User: The target is a GIY-YIG nuclease family protein from Bacteroidota, possibly just one domain: MPCFTYILFSTRLNLFYVGVTNNIEKRLIEHNKFASCFTSTGVPWTLLWSTSKTDRKSAERLESRLKNLTRKRKIEFMIKYKDGISQELSIKILNQLM

The starting binder is a nanobody, numbered sequentially along its chain: QVQLQESGGGLVQAGGSLRLSCAASGTILSGYYSGWYRQAPGKEREFVATIFPRDITNYADSVKGRFTISRDNAKNTVYLQMNSLKPEDTAVYYCAVGGDLINDWDYWGQGTQVTVSS

Predicted complex (target, then binder):
């Protein structure tokens, strides 16, 4: 069953979130519904980047790697692997963060 | 290496006030978000307050209106002003600093005891 590693961005907080899910659309809705008191401060969260992996372990390994990158290296990673960039707004945000 | 040092804890009567400080070394707090957690004996560590860049704040419901988180970038220090203290606020208070990922705390202090007597 495929699993996704994904990166969200909050313009309000100027912060990223990195996670793993088997359903990105549902997970993004959950992030934006104020379900967690901690992350609700950053709403709206925008999906910047995602990739599918064959299993959860592979997705979690990428998640851990991405969490350990500096801010600059996270941005460079998403630009390097641009097939994962989700939408036009995501490109605009990444260009502004460069 | 990054180190966080809490201070300002102690014994205080109910209704009183304390101001906790968390001085950071080895990093610059202004580019990061900071927060306070607390842990009472036999209980899980719980969220108290967070301050983000541009001074956006978030508080646990149990402390809203009584506690204020703030930051002094020149002193590289985050504060927790605690007013109208109650016995249930008794706990070890920990400061924490996060980087560019929300809900992912990079560094923790060793904690400072706050005891509120009735």
């Amino acid at each position: 069953m495929p699993c996704f590693t994904y990166i969200l961005f909050s313009t309000r907080l100027n912060l990223f979130y990195v996670g793993v899910t088997n359903n990105i659309e549902k997970r993004l809705i959950e992030h934006n519904k104020f379900a967690s008191c901690f992350t609700s401060t950053g709403v709206p969260w925008t999906l910047l980047w995602s990739t599918s992996k064959t299993d959860r372990k592979s997705a979690e390994r990428l998640e851990s790697r991405l969490k350990n990158l500096t801010r600059k290296r996270k941005i460079e990673f998403m630009i390097k692997y641009k097939d994962g960039i989700s939408q036009e707004l995501s490109i605009k945000i990444l260009n502004q963060l460069m | 290496q990054v180190q966080l040092q809490e201070s300002g804890g102690g014994l205080v009567q109910a209704g009183g006030s304390l101001r906790l400080s968390c001085a950071a070394s080895g990093t610059i707090l202004s580019g990061y978000y900071s927060g306070w957690y607390r842990q009472a004996p036999g209980k899980e560590r719980e969220f108290v307050a967070t301050i983000f860049p541009r001074d956006i704040t978030n508080y646990a419901d149990s402390v809203k209106g009584r506690f204020t988180i703030s930051r002094d970038n020149a002193k590289n220090t985050v504060y927790l002003q605690m007013n109208s203290l109650k016995p249930e606020d008794t706990a070890v208070y920990y400061c924490a600093v996060g980087g560019d990922l929300i809900n992912d705390w990079d560094y923790w202090g060793q904690g400072t005891q706050v005891t509120v007597s009735s």

Where does it sit?

Reply: The site spans the target's strand N14 to V18, helical residues F38 to T41, K67, N68, R71 and K74, and nearby loops. All structures, and all verdicts on binding, are computed rather than measured. Each mutant is compared with the parent, the best design so far.

User: Binder I56, in CDR2, rests against the target's R12 and L13. With I to F at position 56, does the mutant bind more tightly?

Reply: No, it is predicted to bind less tightly, so I56 stays. No reliable bound structure emerges; the ring may be too bulky there.

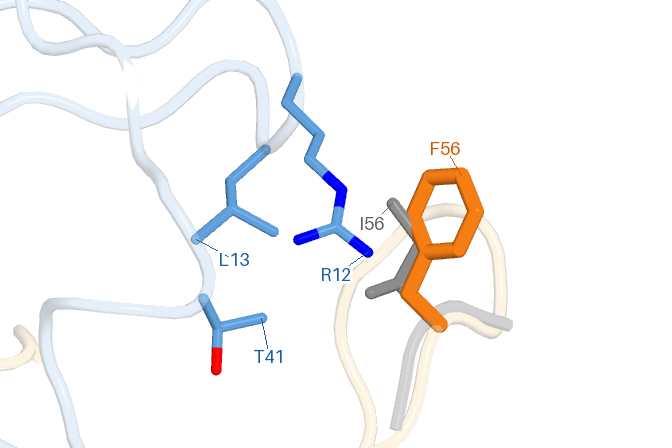
I to F at position 56, overlaid on the parent's pose near target R12, L13 and T41, with the old side chain gray, the new orange and target residues blue. These views use one predicted model apiece and draw its polar contacts as dashes; a bond that most other predictions lack is treated as absent in the text.

User: D106, in CDR3, has no lasting target contact. True or false: D to K at position 106 weakens binding.

Reply: False, predicted binding strengthens, and this mutant becomes the parent. The lysine only grazes target K67, so contacts don't explain the gain.

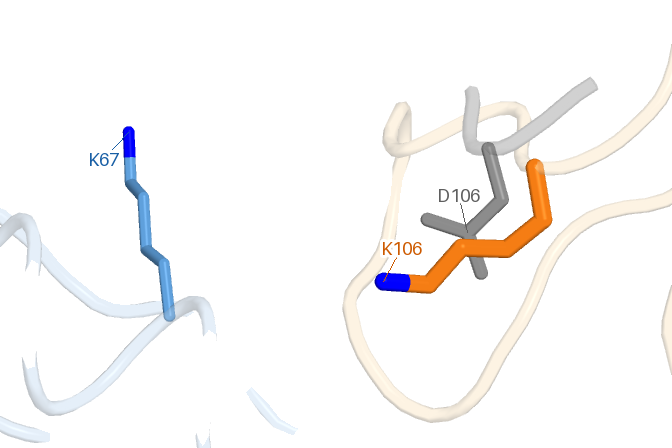
D to K at position 106, with target K67.

User: F52, in CDR2, lies against target L13, L15 and T41. Briefly: F to M at position 52 and binding?

Reply: It greatly impairs predicted binding, so F52 stays. The mutant has no dependable placement. A flexible chain probably cannot replace a flat ring across those leucines.

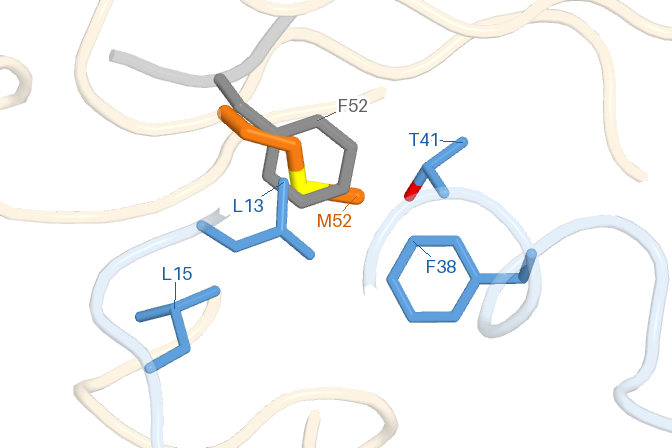
F to M at position 52, with target L13, L15, F38 and T41.

User: I102, in CDR3, nestles among target L15, Y17, F38, T39 and W45, and makes a backbone hydrogen bond with F16. Is I to V at position 102 a gain or a loss?

Reply: A predicted loss, so isoleucine remains. Valine keeps all those contacts but, one carbon smaller, presumably fills this hydrophobic pocket less well.

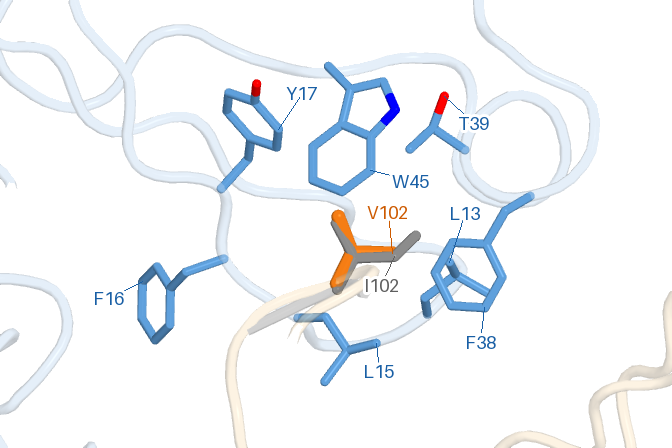
I to V at position 102, with target L15, Y17, F38, T39 and W45.

User: Binder L101 touches target F16, K67 and K74. Would ordering L to V at position 101 give me a better binder?

Reply: Yes, a better one by prediction, and the new parent. Valine meets target F16, Y17 and V18, while binder D100 picks up packing against F16. A compact, beta-branched residue may sit more snugly along the target strand.

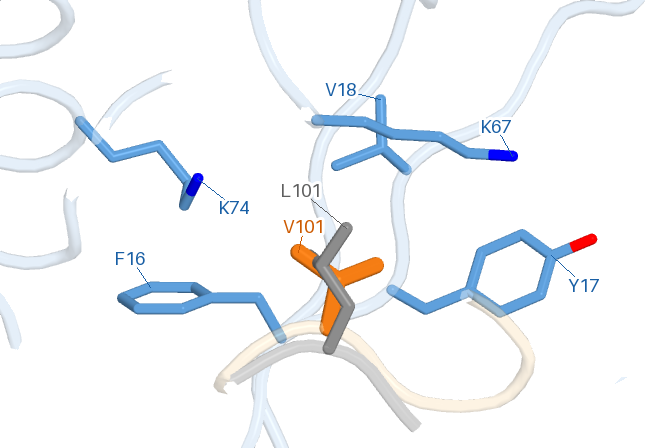
L to V at position 101, with target F16, Y17, V18, K67 and K74.

User: V101 now lines that strand, and binder N103 touches target F38. Do V to N at position 101 and N to D at position 103 together tighten binding?

Reply: No, modelled binding is looser, and neither is kept. N101 hydrogen-bonds to target K74 and the K67 backbone; D103 still touches F38. Binder D100 gains a hydrogen bond to the target's R71 backbone but loses its F16 packing and K74 salt bridge. Polar bonds may poorly replace the nonpolar fit, though neither mutation can be blamed alone.

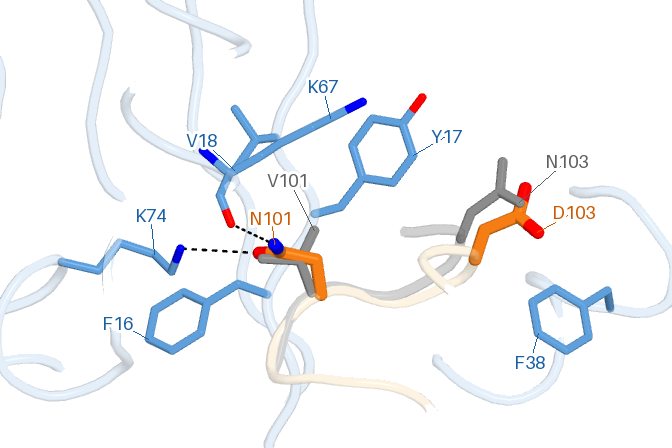
V to N at position 101 and N to D at position 103, with target F16, F38, K67 and K74.

User: D104, in CDR3, leans on target K67. True or false: D to W at position 104 weakens binding.

Reply: True, predicted binding is far weaker, so D104 stays. Tryptophan still touches K67, but binder I102 loses target T39. Removing a negative charge beside the lysine may hurt, as may disturbing the loop.

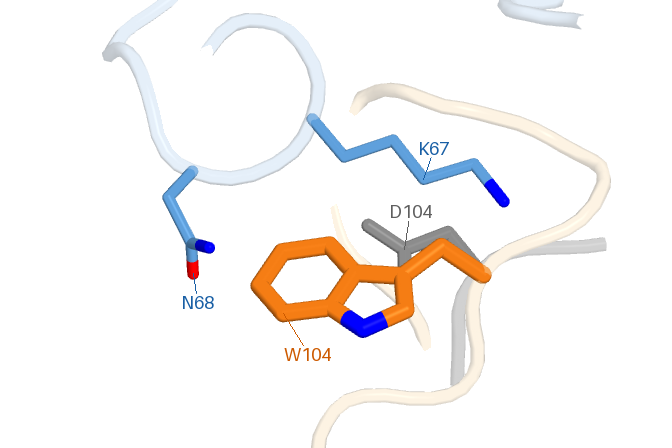
D to W at position 104, with target K67 and N68.

User: Back to V101, against target F16, Y17 and V18. Briefly: V to W at position 101?

Reply: It severely impairs computed binding, so valine stays. Tryptophan keeps those partners, adds target I7, L66, K67 and K74, and hydrogen-bonds to the K67 backbone. Binder D100 gains a salt bridge with target R71 but loses its F16 packing. Despite the extra contacts, the ring probably crowds the loop against the strand.

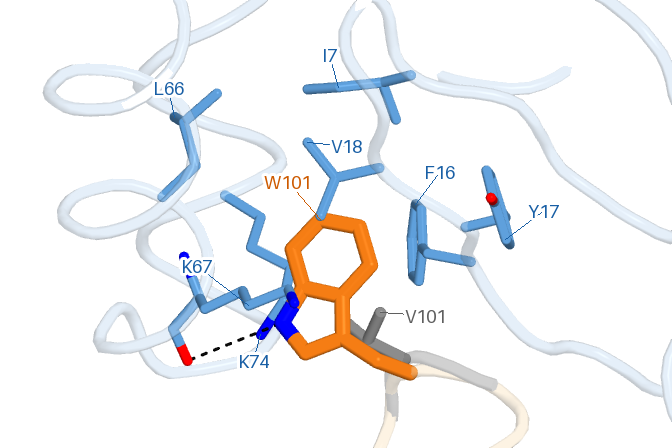
V to W at position 101, with target I7, F16, Y17, V18, L66, K67 and K74.

User: I102 pairs with the target's F16 backbone and touches Y17, F38, T39 and W45. Is I to T at position 102 a gain or a loss?

Reply: A large predicted loss, leaving the parent unchanged. No convincing complex results. Threonine shrinks the side chain as valine does and adds a hydroxyl, which this greasy pocket likely tolerates poorly.

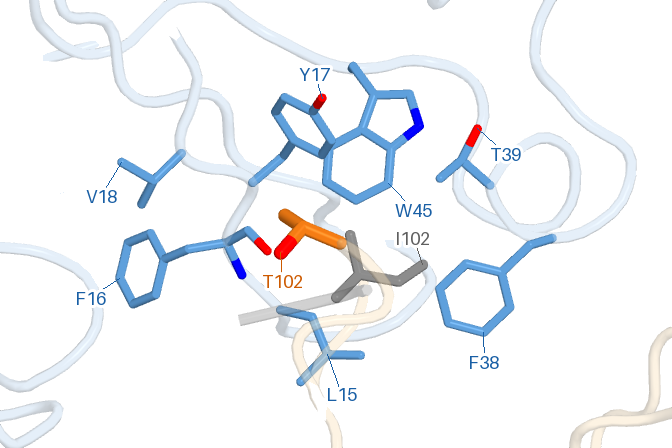
I to T at position 102, overlaid on the parent's pose among target Y17, F38, T39 and W45.

User: D104 still touches target K67. Would ordering D to G at position 104 get me a better binder?

Reply: No, a far worse one is expected, so it is dropped. Its placement is uncertain. Since both large and tiny replacements fare badly, the aspartate's charge or its shaping of the loop may be what matters.

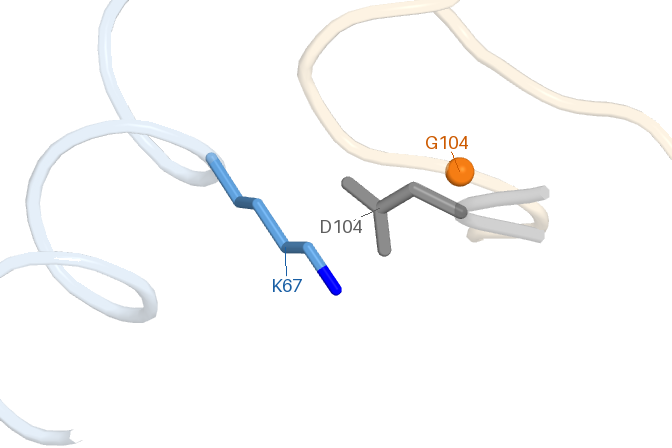
D to G at position 104, overlaid on the parent's pose beside target K67.

User: Y59, in CDR2, just brushes target C37. Does Y to D at position 59 bind more tightly?

Reply: No, about as tightly by prediction, and the parent stands. Aspartate makes no persistent contact, suggesting this position is peripheral.

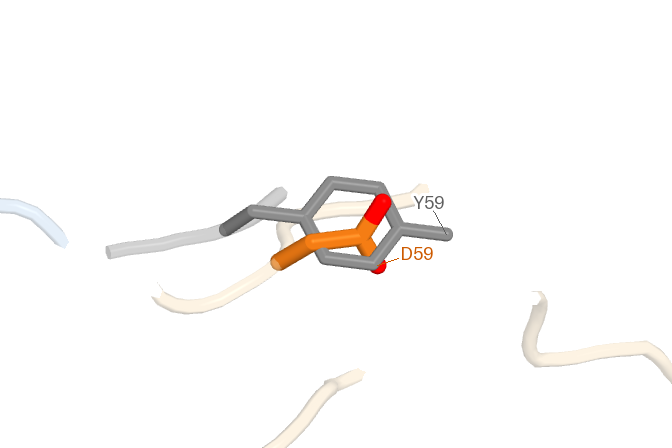
Y to D at position 59, with no target residue near enough to draw.

User: Binder D100 makes a backbone hydrogen bond with target F16, touches F16 and R71, and forms a salt bridge with K74. True or false: D to M at position 100 weakens binding.

Reply: True, predicted binding becomes much weaker, so D100 stays. No trustworthy arrangement emerges. Methionine cannot form the salt bridge, and this basic patch probably wants an acid.

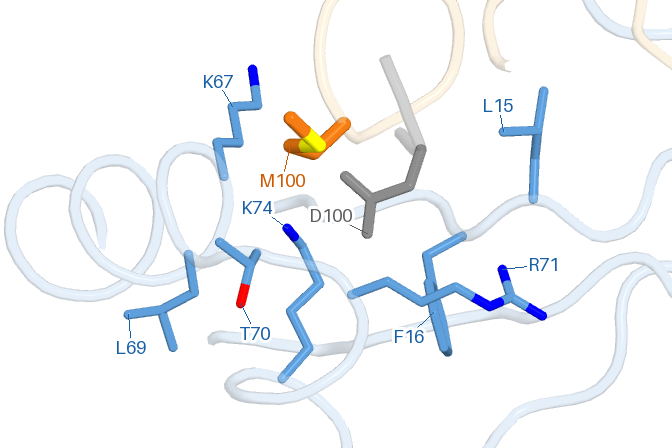
D to M at position 100, with target F16, R71 and K74.

User: T50, in CDR2, touches target F38. Briefly: T to E at position 50?

Reply: It sharply impairs modelled binding, so threonine remains. The mutant finds no clear binding position, perhaps because a longer, charged side chain is costly to bury beside that ring.

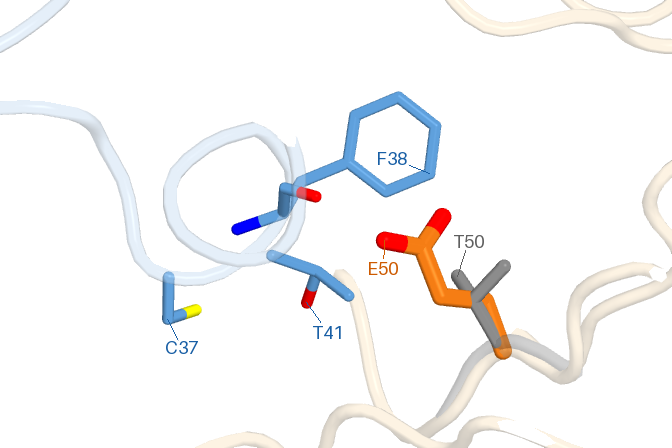
T to E at position 50, overlaid on the parent's pose near target C37, F38 and T41.

User: P53, in CDR2, has no consistent target contact. Is P to I at position 53 a gain or a loss?

Reply: A predicted gain, making this the parent. Isoleucine reaches target L13 and N14, plausibly extending the hydrophobic contact beside binder F52.

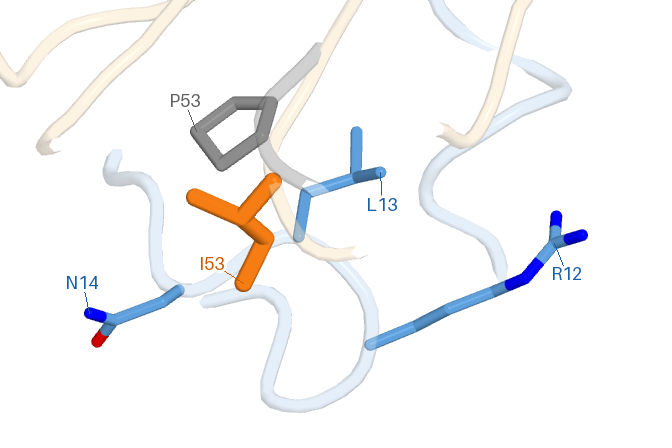
P to I at position 53, with target R12, L13 and N14.

User: Y33, in CDR1, rests on target L15. Would ordering Y to I at position 33 give me a better binder?

Reply: No, a much worse one is predicted, so tyrosine stays. Isoleucine keeps L15, but binder F52 and N103 lose target F38. Binder V101 and N103 gain contact with target Y17, and N103 hydrogen-bonds to the V18 backbone. The tyrosine ring may brace its neighbours around F38.

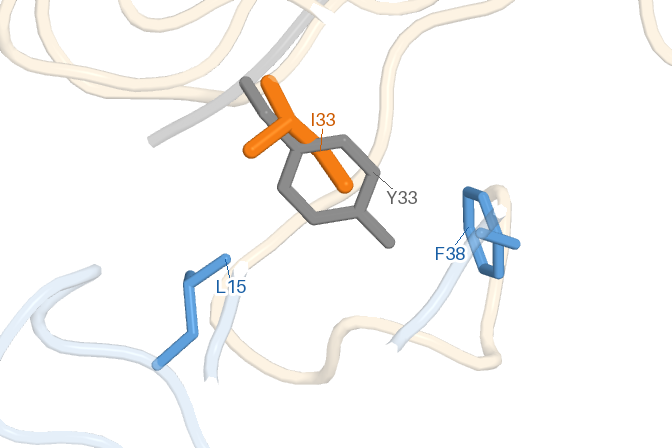
Y to I at position 33, with target L15 and F38.

User: G99, in CDR3, skims target L15. Does G to F at position 99 bind more tightly?

Reply: No, computed binding is about the same, so glycine is retained. The ring also only skims L15, apparently adding little useful surface.

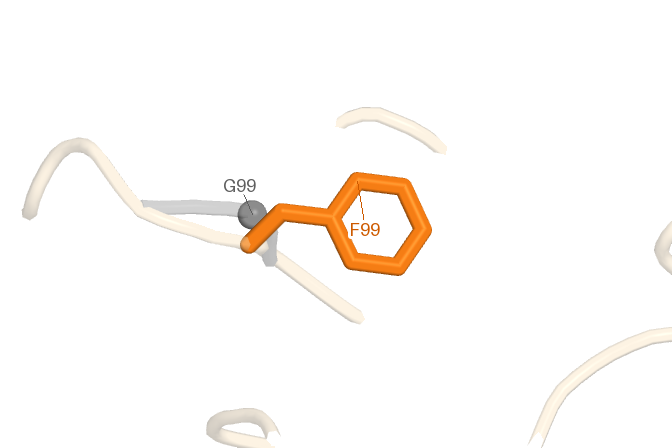
G to F at position 99, with no target residue near enough to draw.

User: N58, in CDR2, hydrogen-bonds to target T41 and the C37 backbone, and binder N103 touches target F38. True or false: N to Y at position 58 with N to D at position 103 weakens binding.

Reply: False, predicted binding strengthens, and both are carried forward. Y58 hydrogen-bonds to the C37 backbone and lies against C37, F38 and T41, while D103 still touches F38. The added aromatic packing is a plausible cause, but neither mutation is tested alone.

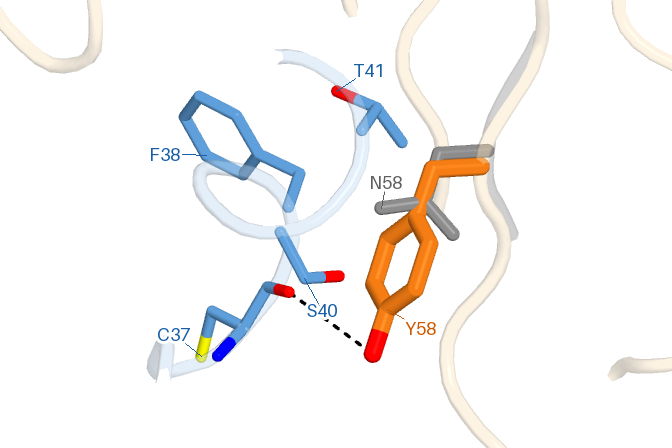
N to Y at position 58, with target C37, F38, S40 and T41.

User: Which design is best overall?

Reply: That last mutant, predicted to bind far better than the start, with a confidently modelled interface: QVQLQESGGGLVQAGGSLRLSCAASGTILSGYYSGWYRQAPGKEREFVATIFIRDITYYADSVKGRFTISRDNAKNTVYLQMNSLKPEDTAVYYCAVGGDVIDDWKYWGQGTQVTVSS

Its new residues are I53, Y58, V101, D103 and K106, and K106 now hydrogen-bonds to the target's K67 backbone.

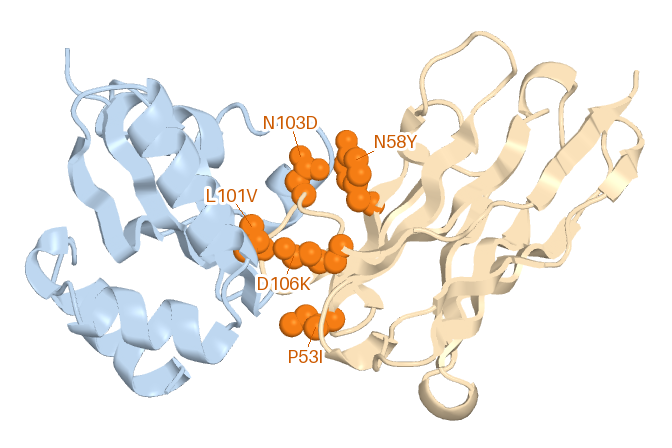
The final complex, target pale blue and binder pale orange, with side chains that differ from the start as orange spheres.

User: What does this target want from a binder?

Reply: The predictions favor a CDR3 that pairs with the target's F16 backbone through binder positions 100 and 102. They favor aspartate at 100 for target K74, compact valine at 101, a pocket-filling isoleucine at 102, aspartate at 104 near target K67, and lysine over aspartate at 106.

Across target L13, L15 and F38, they favor aromatic residues at binder 33 and 52, isoleucines at 53 and 56, and tyrosine at 58, though that is supported only alongside D103. Positions 59 and 99 seem tolerant.

They argue against extra bulk at 56 or 101, a smaller or polar residue at 102, glutamate at 50, and giving up the rings at 33 and 52 or the acids at 100 and 104.